# A nanobody against a STAS protein, one mutant at a time

Our target is a sulfate transporter/antisigma-factor antagonist STAS protein from Pseudomonadota, possibly just one domain of it. The site is mostly helical, with arginines and lysines lying among hydrophobic side chains.

Here is the target: MAENKILHAVHDGVHVLRLLGDMRYPLSPSLDHFLQRLFSEVTPQGFVVDLTDTRSIDSTNLGLLVRIAKLMQRRGQPRVTIISNREEINEVLTCLGFDKVFNIVAHGGGEPLAGKALALEEANDVAMLDTLLKAHQTLMNLNEQNKDLFRDVVAMLEKEQADKSSAPNA

And here is our starting nanobody: QVQLQESGGGLVQAGGSLRLSCAASGTSLSFDYMGWYRQAPGKERELVAGIEDFGGANYADSVKSRFTISRDNAKNTVYLQMNSLKPEDTAVYYCAAEGDGFPDDTYWGQGTQVTVSS

Computed backbone of the complex, before any changes:
Amino acid sequence: MAENKILHAVHDGVHVLRLLGDMRYPLSPSLDHFLQRLFSEVTPQGFVVDLTDTRSIDSTNLGLLVRIAKLMQRRGQPRVTIISNREEINEVLTCLGFDKVFNIVAHGGGEPLAGKALALEEANDVAMLDTLLKAHQTLMNLNEQNKDLFRDVVAMLEKEQADKSSAPNA
Amino acid sequence: QVQLQESGGGLVQAGGSLRLSCAASGTSLSFDYMGWYRQAPGKERELVAGIEDFGGANYADSVKSRFTISRDNAKNTVYLQMNSLKPEDTAVYYCAAEGDGFPDDTYWGQGTQVTVSS
């Protein structure tokens, strides 16, 4: 798969996101905006994230996956399932503690559903920085090990946010 | 330490309106989710409404279309506009806020009484 994109499908109230290729932070506004619209309009009955065609995924997009889990938990919905069968990806997920947040499985049990690509979203520097900061704060706060891993990058992002606005984070 | 302070409760006639406010103070925390719960005497606490930092809201079926939740992220304040109040809305209303963790730190207010007379 040469193209980096995110596909969305729905089957019987279960929402599936397939992340194709290299999931880098410029895609994160598209994912973030999609999640905000979705969870403002409906309550998914289940949620699956399919990483089987994912070559790499950065921390910003990983933080947004945790946000899906939080959104589902607040609505009393089932634990989010991640489908992931690549050792390198699975090592990252486990290192960050995703095995305690998600139901991680190697196989989805069938053919992928036809999906629709998410609308591409641009973000100005302020909005992008906000997305980066929130995603990393979410990862940092999953457990004590993650606090150490993300402390410095969160501090840097907070400083950048303060420098670009008249009102620092409070 | 974080403190949540509710205001706006009181006595109102059926069909009337009240607006509850809850402000967080103590430290500068960002909250992903803020909400209102209520507890009538002899009953369990139940969710009334919640709102995400991006504005996505969810409501109990019993209050849909009558209650509206909103928030001001800059002030760490959540509001509950309660219209067309019924005697069954009588309860202590509690503010709740959830932090960024998983499992998260959940913060609760002391509650504010809402009494709806017929």

Numbering runs sequentially along each chain, with no antibody scheme. Nothing here is measured: the structures are predicted, and each outcome comes from a computed score for the interface.

At the start, the binder's Asp32, Glu52, Asp53 and Glu98 form salt bridges with basic target residues, while its Tyr33, Phe54 and Phe102 supply aromatic packing. Each mutant is built on the running best and compared with it.

## The CDR2 and CDR3 contacts

We begin in CDR2 with Glu52Leu, which is far inferior by the score. The glutamate rests against target Leu71 and pairs with target Arg74 and Arg75. With leucine, the binder cannot be placed reliably, probably because a neutral side chain cannot replace those salt bridges. We keep the starting design.

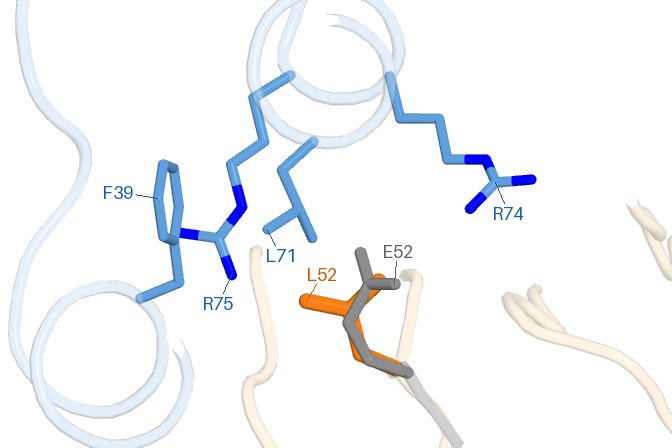
Glu52Leu, with the old side chain in gray, the new one in orange, and target Phe39, Leu71, Arg74 and Arg75 in blue. Dashes in these pictures mark polar contacts in a single prediction; the text goes by what most predictions agree on, which may be fewer bonds.

Pro103Ile, in CDR3, is superior by the score and becomes the running best. Proline has no consistent partner, whereas isoleucine lies against target Asn141, Asn143, Glu144 and Lys147 and makes a backbone-to-backbone hydrogen bond with Asn141. Proline lacks a backbone NH, so gaining one may help. Binder Phe102 also reaches target Val66, although binder Asp32 and Asp100 lose their bonds to target Lys70.

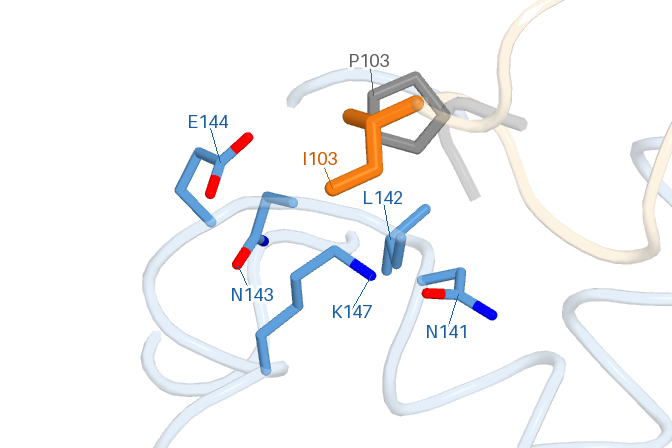
Pro103Ile, the old binder overlaid on the new pose, with target Asn141 through Glu144 and Lys147.

Next comes Gly55Ile, and the score rates it inferior. Glycine only grazes target Ser40, while isoleucine contacts target Gln36, Phe39, Ser40 and Leu71. But binder Asp53 loses its salt bridge to target Arg67, and binder Phe54 leaves Phe39. The added bulk seems to displace its neighbours, so glycine stays.

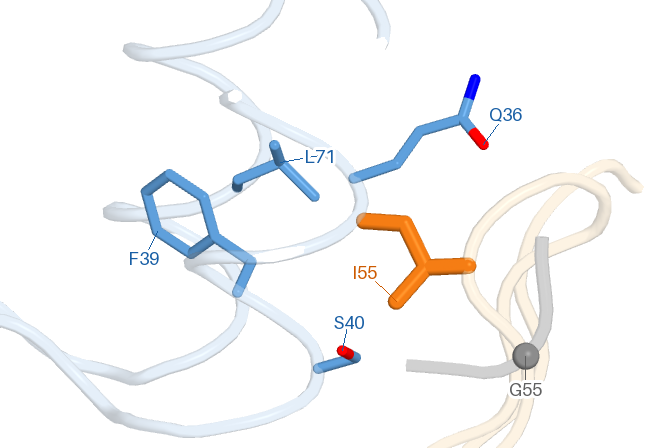
Gly55Ile beside target Gln36, Phe39, Ser40 and Leu71.

## Around target Arg74 and Arg75

Ser30Asn + Asn58His scores as superior, and we carry both changes forward. Binder position 30 has no stable contact before or after. At 58, asparagine touches target Arg75, while histidine lies against both Arg74 and Arg75; flat rings often pack well on arginine. Binder Gly101 loses its backbone hydrogen bond to target Lys70. This pair alone cannot tell us which change helps.

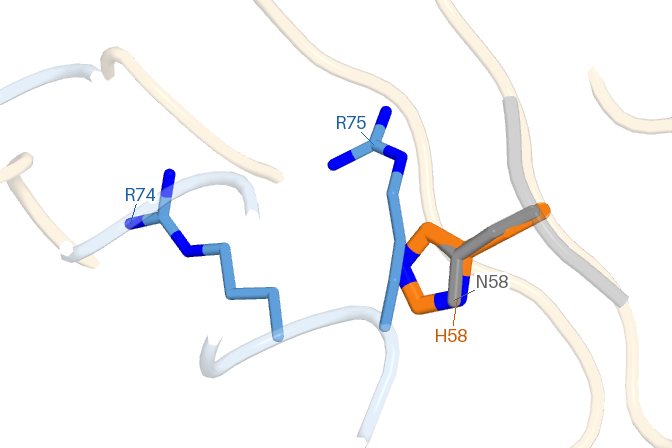
Asn58His with target Arg74 and Arg75.

With Glu52Asp we get a far inferior score, and glutamate stays. Aspartate keeps target Leu71 and the salt bridge to Arg75 but loses the one to Arg74, and binder His58 comes off Arg75. The charge is the same and the side chain one carbon shorter, so reach appears to matter too.

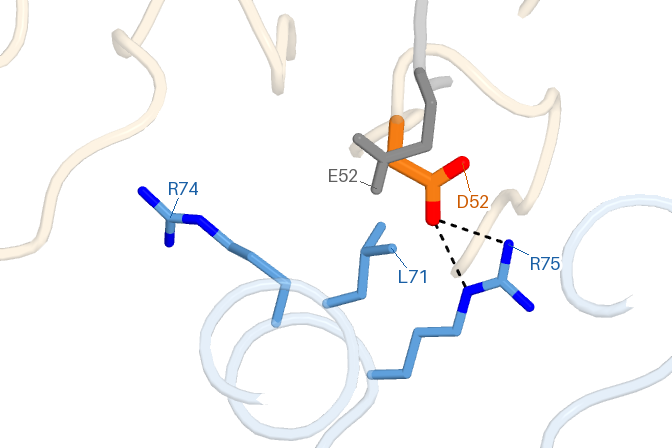
Glu52Asp with target Leu71, Arg74 and Arg75.

Glu52Tyr + Phe102Trp is also far inferior by the score, and we drop it. No dependable complex is predicted. Tyrosine removes the charge that pairs with both target arginines, while tryptophan enlarges a ring fitted among target Val66, Ala69, Lys70, Gln73, Val101 and Leu142. Either could contribute.

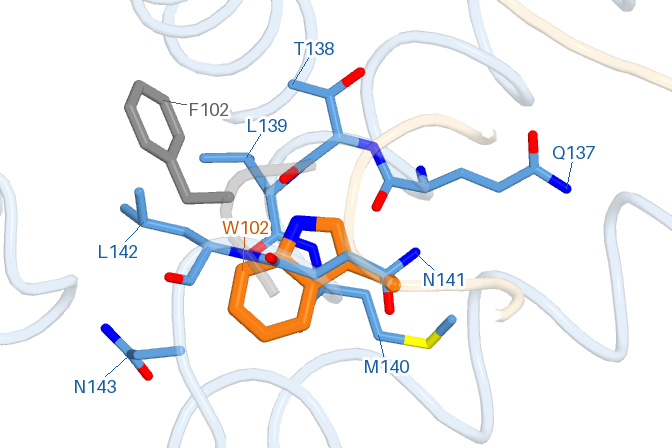
Phe102Trp, the mutant overlaid on the earlier pose, with target Gln137 through Asn143.

The score puts Glu52Met + Asp104Leu far below the running best, so neither change survives. Binder Asp104 ordinarily touches and hydrogen-bonds to target Asn141. Here both acids become hydrophobic, and the binder's placement is uncertain. That fits a need for Glu52 without separating the two effects.

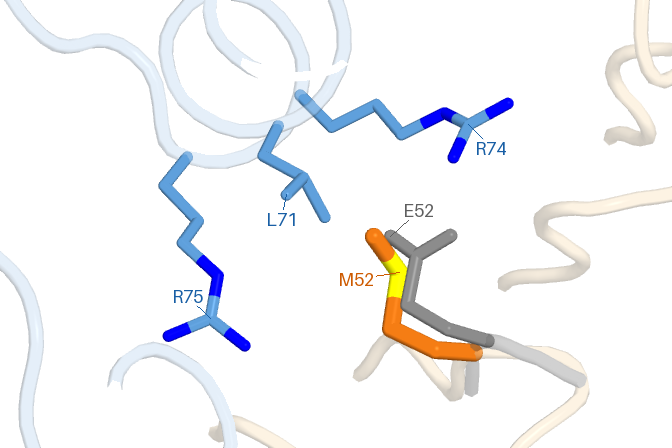
Glu52Met near target Leu71, Arg74 and Arg75.

## CDR1 and the target's basic surface

Tyr33Ile + Gly101Arg proves far inferior by the score and is discarded. In the running best, binder Tyr33 leans on target Arg74, and binder Gly101 skims target Lys70, Thr138 and Asn141. The mutant gives no trustworthy arrangement to inspect. Losing the ring might hurt, as might crowding a positive side chain against a basic surface.

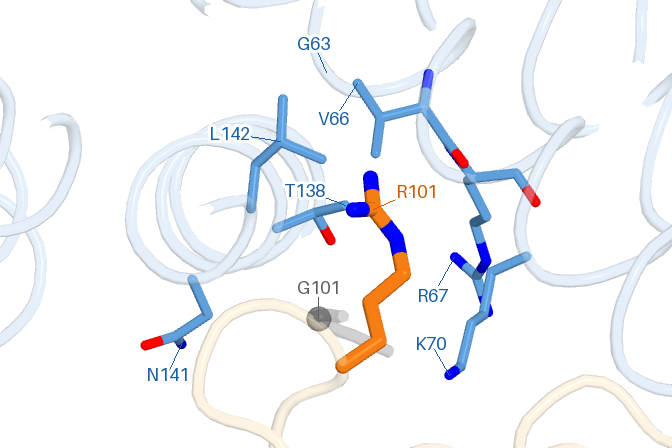
Gly101Arg, the mutant overlaid on the earlier pose, with target residues including Arg67, Lys70, Thr138 and Asn141.

Leu29Ser comes out superior by the score and is our new running best. Neither side chain holds a contact with the target, so the contacts do not explain this result.

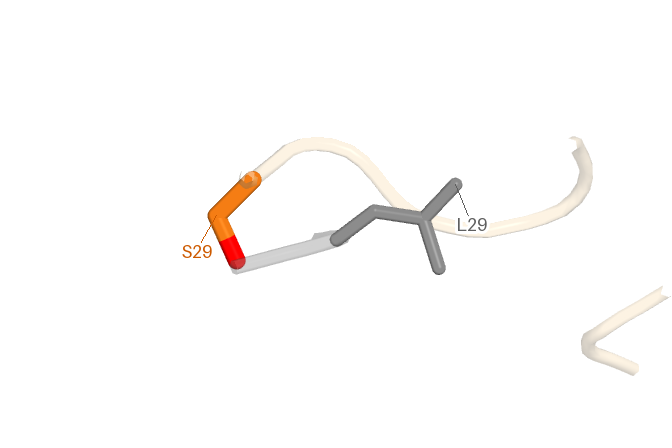
Leu29Ser, with no target residue near enough to draw.

For Asp100Gln, the score is inferior. Aspartate forms salt bridges with target Arg67 and Arg74 and touches Thr138. Glutamine instead rests on target Lys134 and hydrogen-bonds to Thr138. Those neutral contacts apparently cannot make up for the charge pairing, and we keep aspartate.

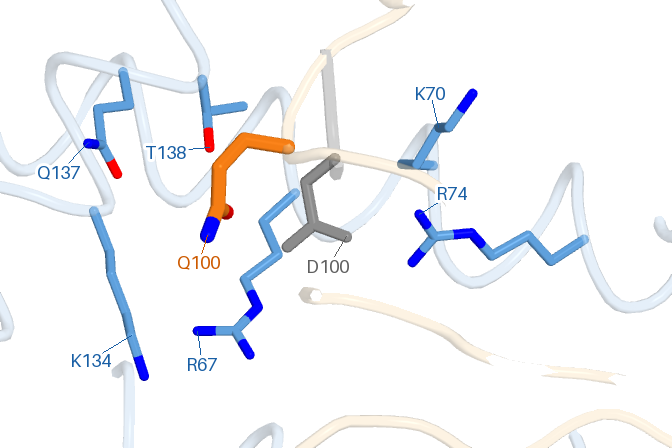
Asp100Gln among target Arg67, Lys70, Arg74, Lys134, Gln137 and Thr138.

His58Asn, a reversion, is inferior by the score. Asparagine retains target Arg75 but gives up Arg74. Now we have position 58 in isolation: histidine contributes, plausibly by spanning both arginines, and it stays.

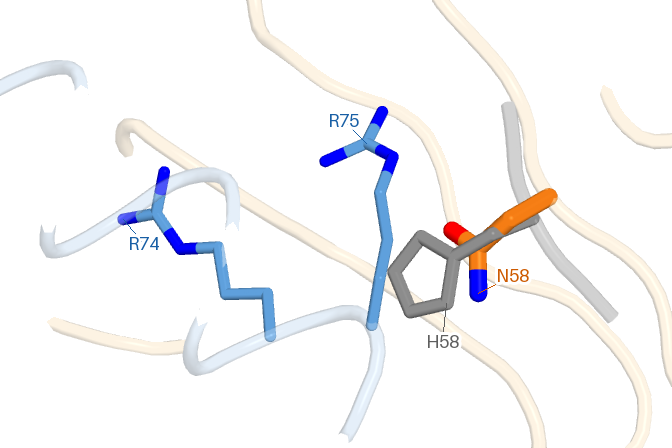
His58Asn beside target Arg74 and Arg75.

## Near target Ser40 and Asn141

Gly56Ala + Ile103Pro earns an inferior score and is set aside. Alanine firms up glycine's faint contact with target Ser40. Proline gives up isoleucine's backbone bond and packing around target Asn141, and binder Phe102 loses target Val66, although the bonds to target Lys70 return. Our earlier single change points to proline, but alanine's share is unknown.

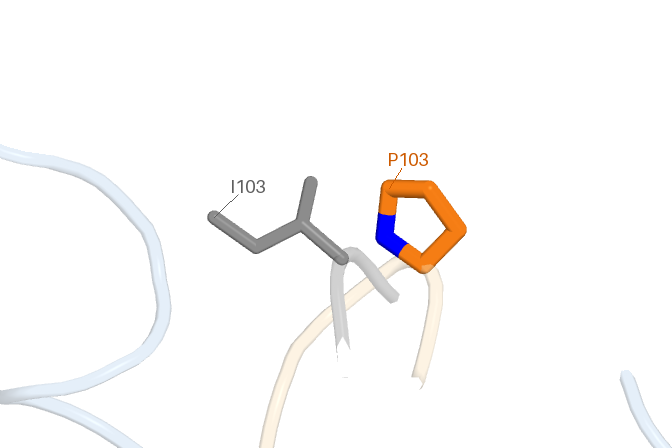
Ile103Pro, the old binder overlaid on the new pose, with no target residue near enough to draw.

Gly56Ala + Phe102Trp is likewise inferior by the score, leaving the running best in place. Alanine again meets target Ser40. Tryptophan keeps most of phenylalanine's partners but loses target Val66 and the backbone bond to Asn141, while binder Ile103 detaches from target Asn141 and Asn143. The larger ring may shift the loop, though neither change is tested alone.

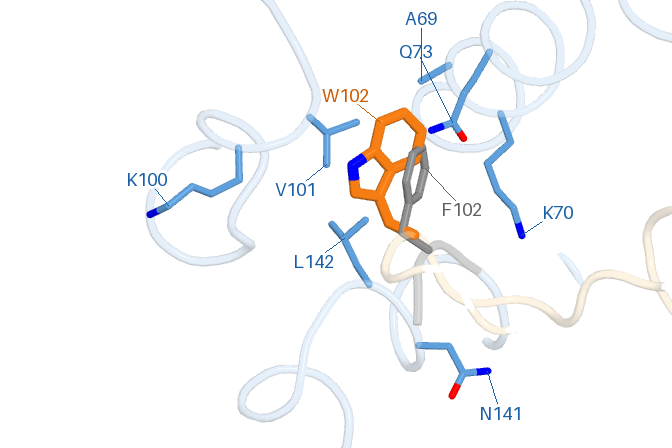
Phe102Trp among target Ala69, Lys70, Gln73, Lys100, Val101, Asn141 and Leu142.

By the score, Ile103Asn is far inferior, so we keep isoleucine. Where isoleucine covers target Asn141 through Glu144 and Lys147, asparagine only brushes Asn141. Binder positions 102 and 103 both lose their backbone bonds to that residue. An available NH therefore seems insufficient; side-chain packing probably holds the backbone in position.

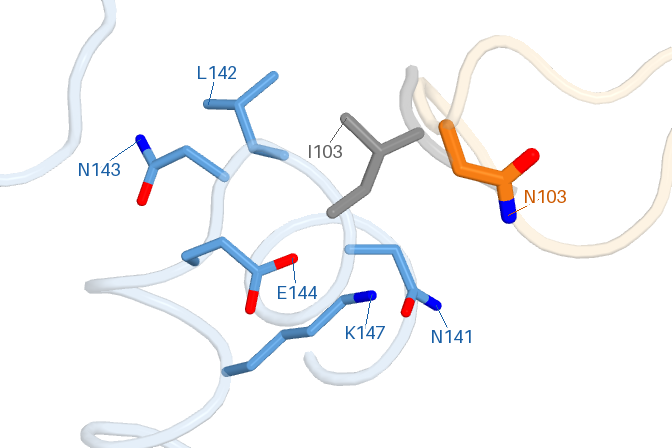
Ile103Asn with target Asn141 through Glu144 and Lys147.

Tyr33Asn + Gly56Val gives a far inferior score and is not kept. It removes the ring that lies on target Arg74 and adds a branched side chain near target Phe39, Ser40 and Arg75. With the predicted placement unreliable, we cannot say which matters more.

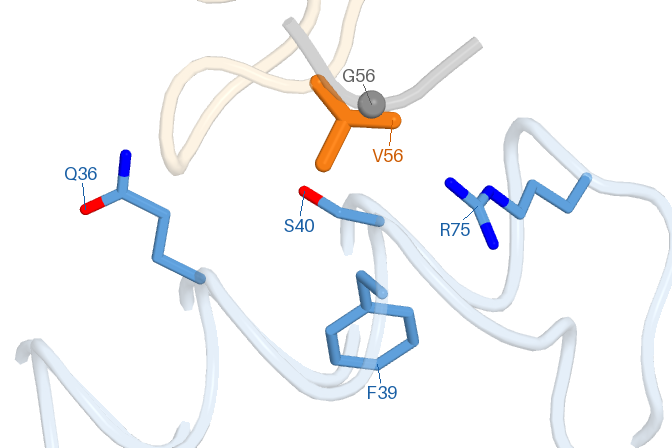
Gly56Val near target Gln36, Phe39, Ser40 and Arg75.

Ile103Arg is inferior by the score, and isoleucine remains. Arginine hardly reaches target Asn141, and the backbone bonds from binder positions 102 and 103 disappear again. Binder Asp32 and Asp100 regain their bonds to target Lys70, which may explain why the drop is smaller than with asparagine.

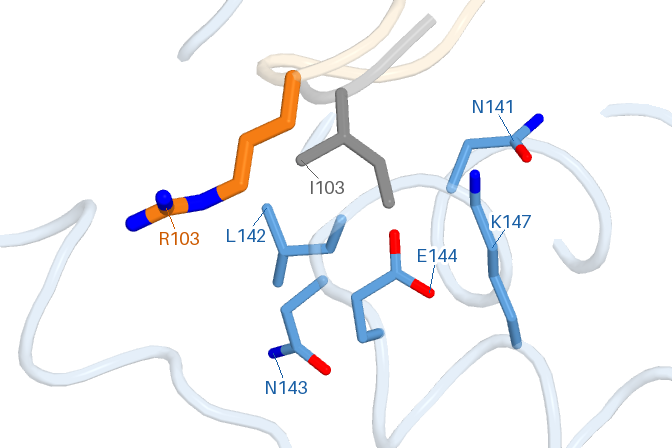
Ile103Arg with target Asn141 through Glu144 and Lys147.

## The whole interface

Our best design overall carries Leu29Ser + Ser30Asn + Asn58His + Pro103Ile. It is far superior to the start by the score, and its interface is predicted with confidence.

Here is its sequence: QVQLQESGGGLVQAGGSLRLSCAASGTSSNFDYMGWYRQAPGKERELVAGIEDFGGAHYADSVKSRFTISRDNAKNTVYLQMNSLKPEDTAVYYCAAEGDGFIDDTYWGQGTQVTVSS

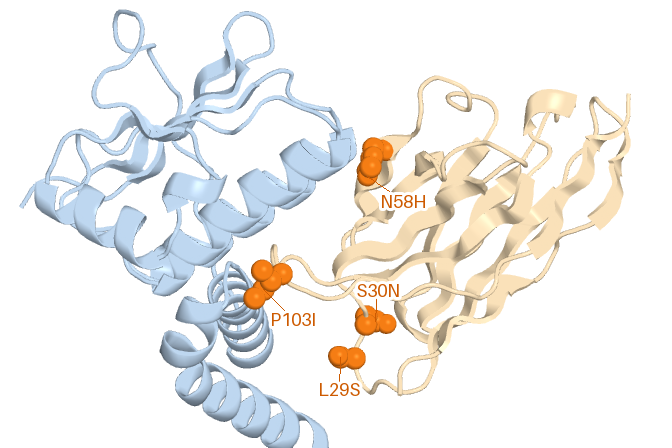
The final complex, with the target pale blue, the binder pale orange, and side chains that differ from the start as orange spheres.

So what does this target want? The predictions favor acids facing its Arg67, Arg74, Arg75 and Lys134: a full-length glutamate at binder position 52 and aspartate at 100, supported by Asp53 and Glu98, which we never vary. They also favor histidine at binder position 58, across the arginine pair. The binder's Tyr33, Phe54 and Phe102 add aromatic packing, though none is changed in isolation. At binder position 103, isoleucine is preferred over proline, asparagine and arginine, apparently because it secures the backbone pairing with target Asn141. Serine is favored over leucine at binder position 29, for no visible reason.

The predictions argue against shortening the binder's Glu52, neutralizing it or Asp100, and adding bulk at Gly55. Paired changes suggest similar caution about enlarging its Gly56, Gly101 or Phe102.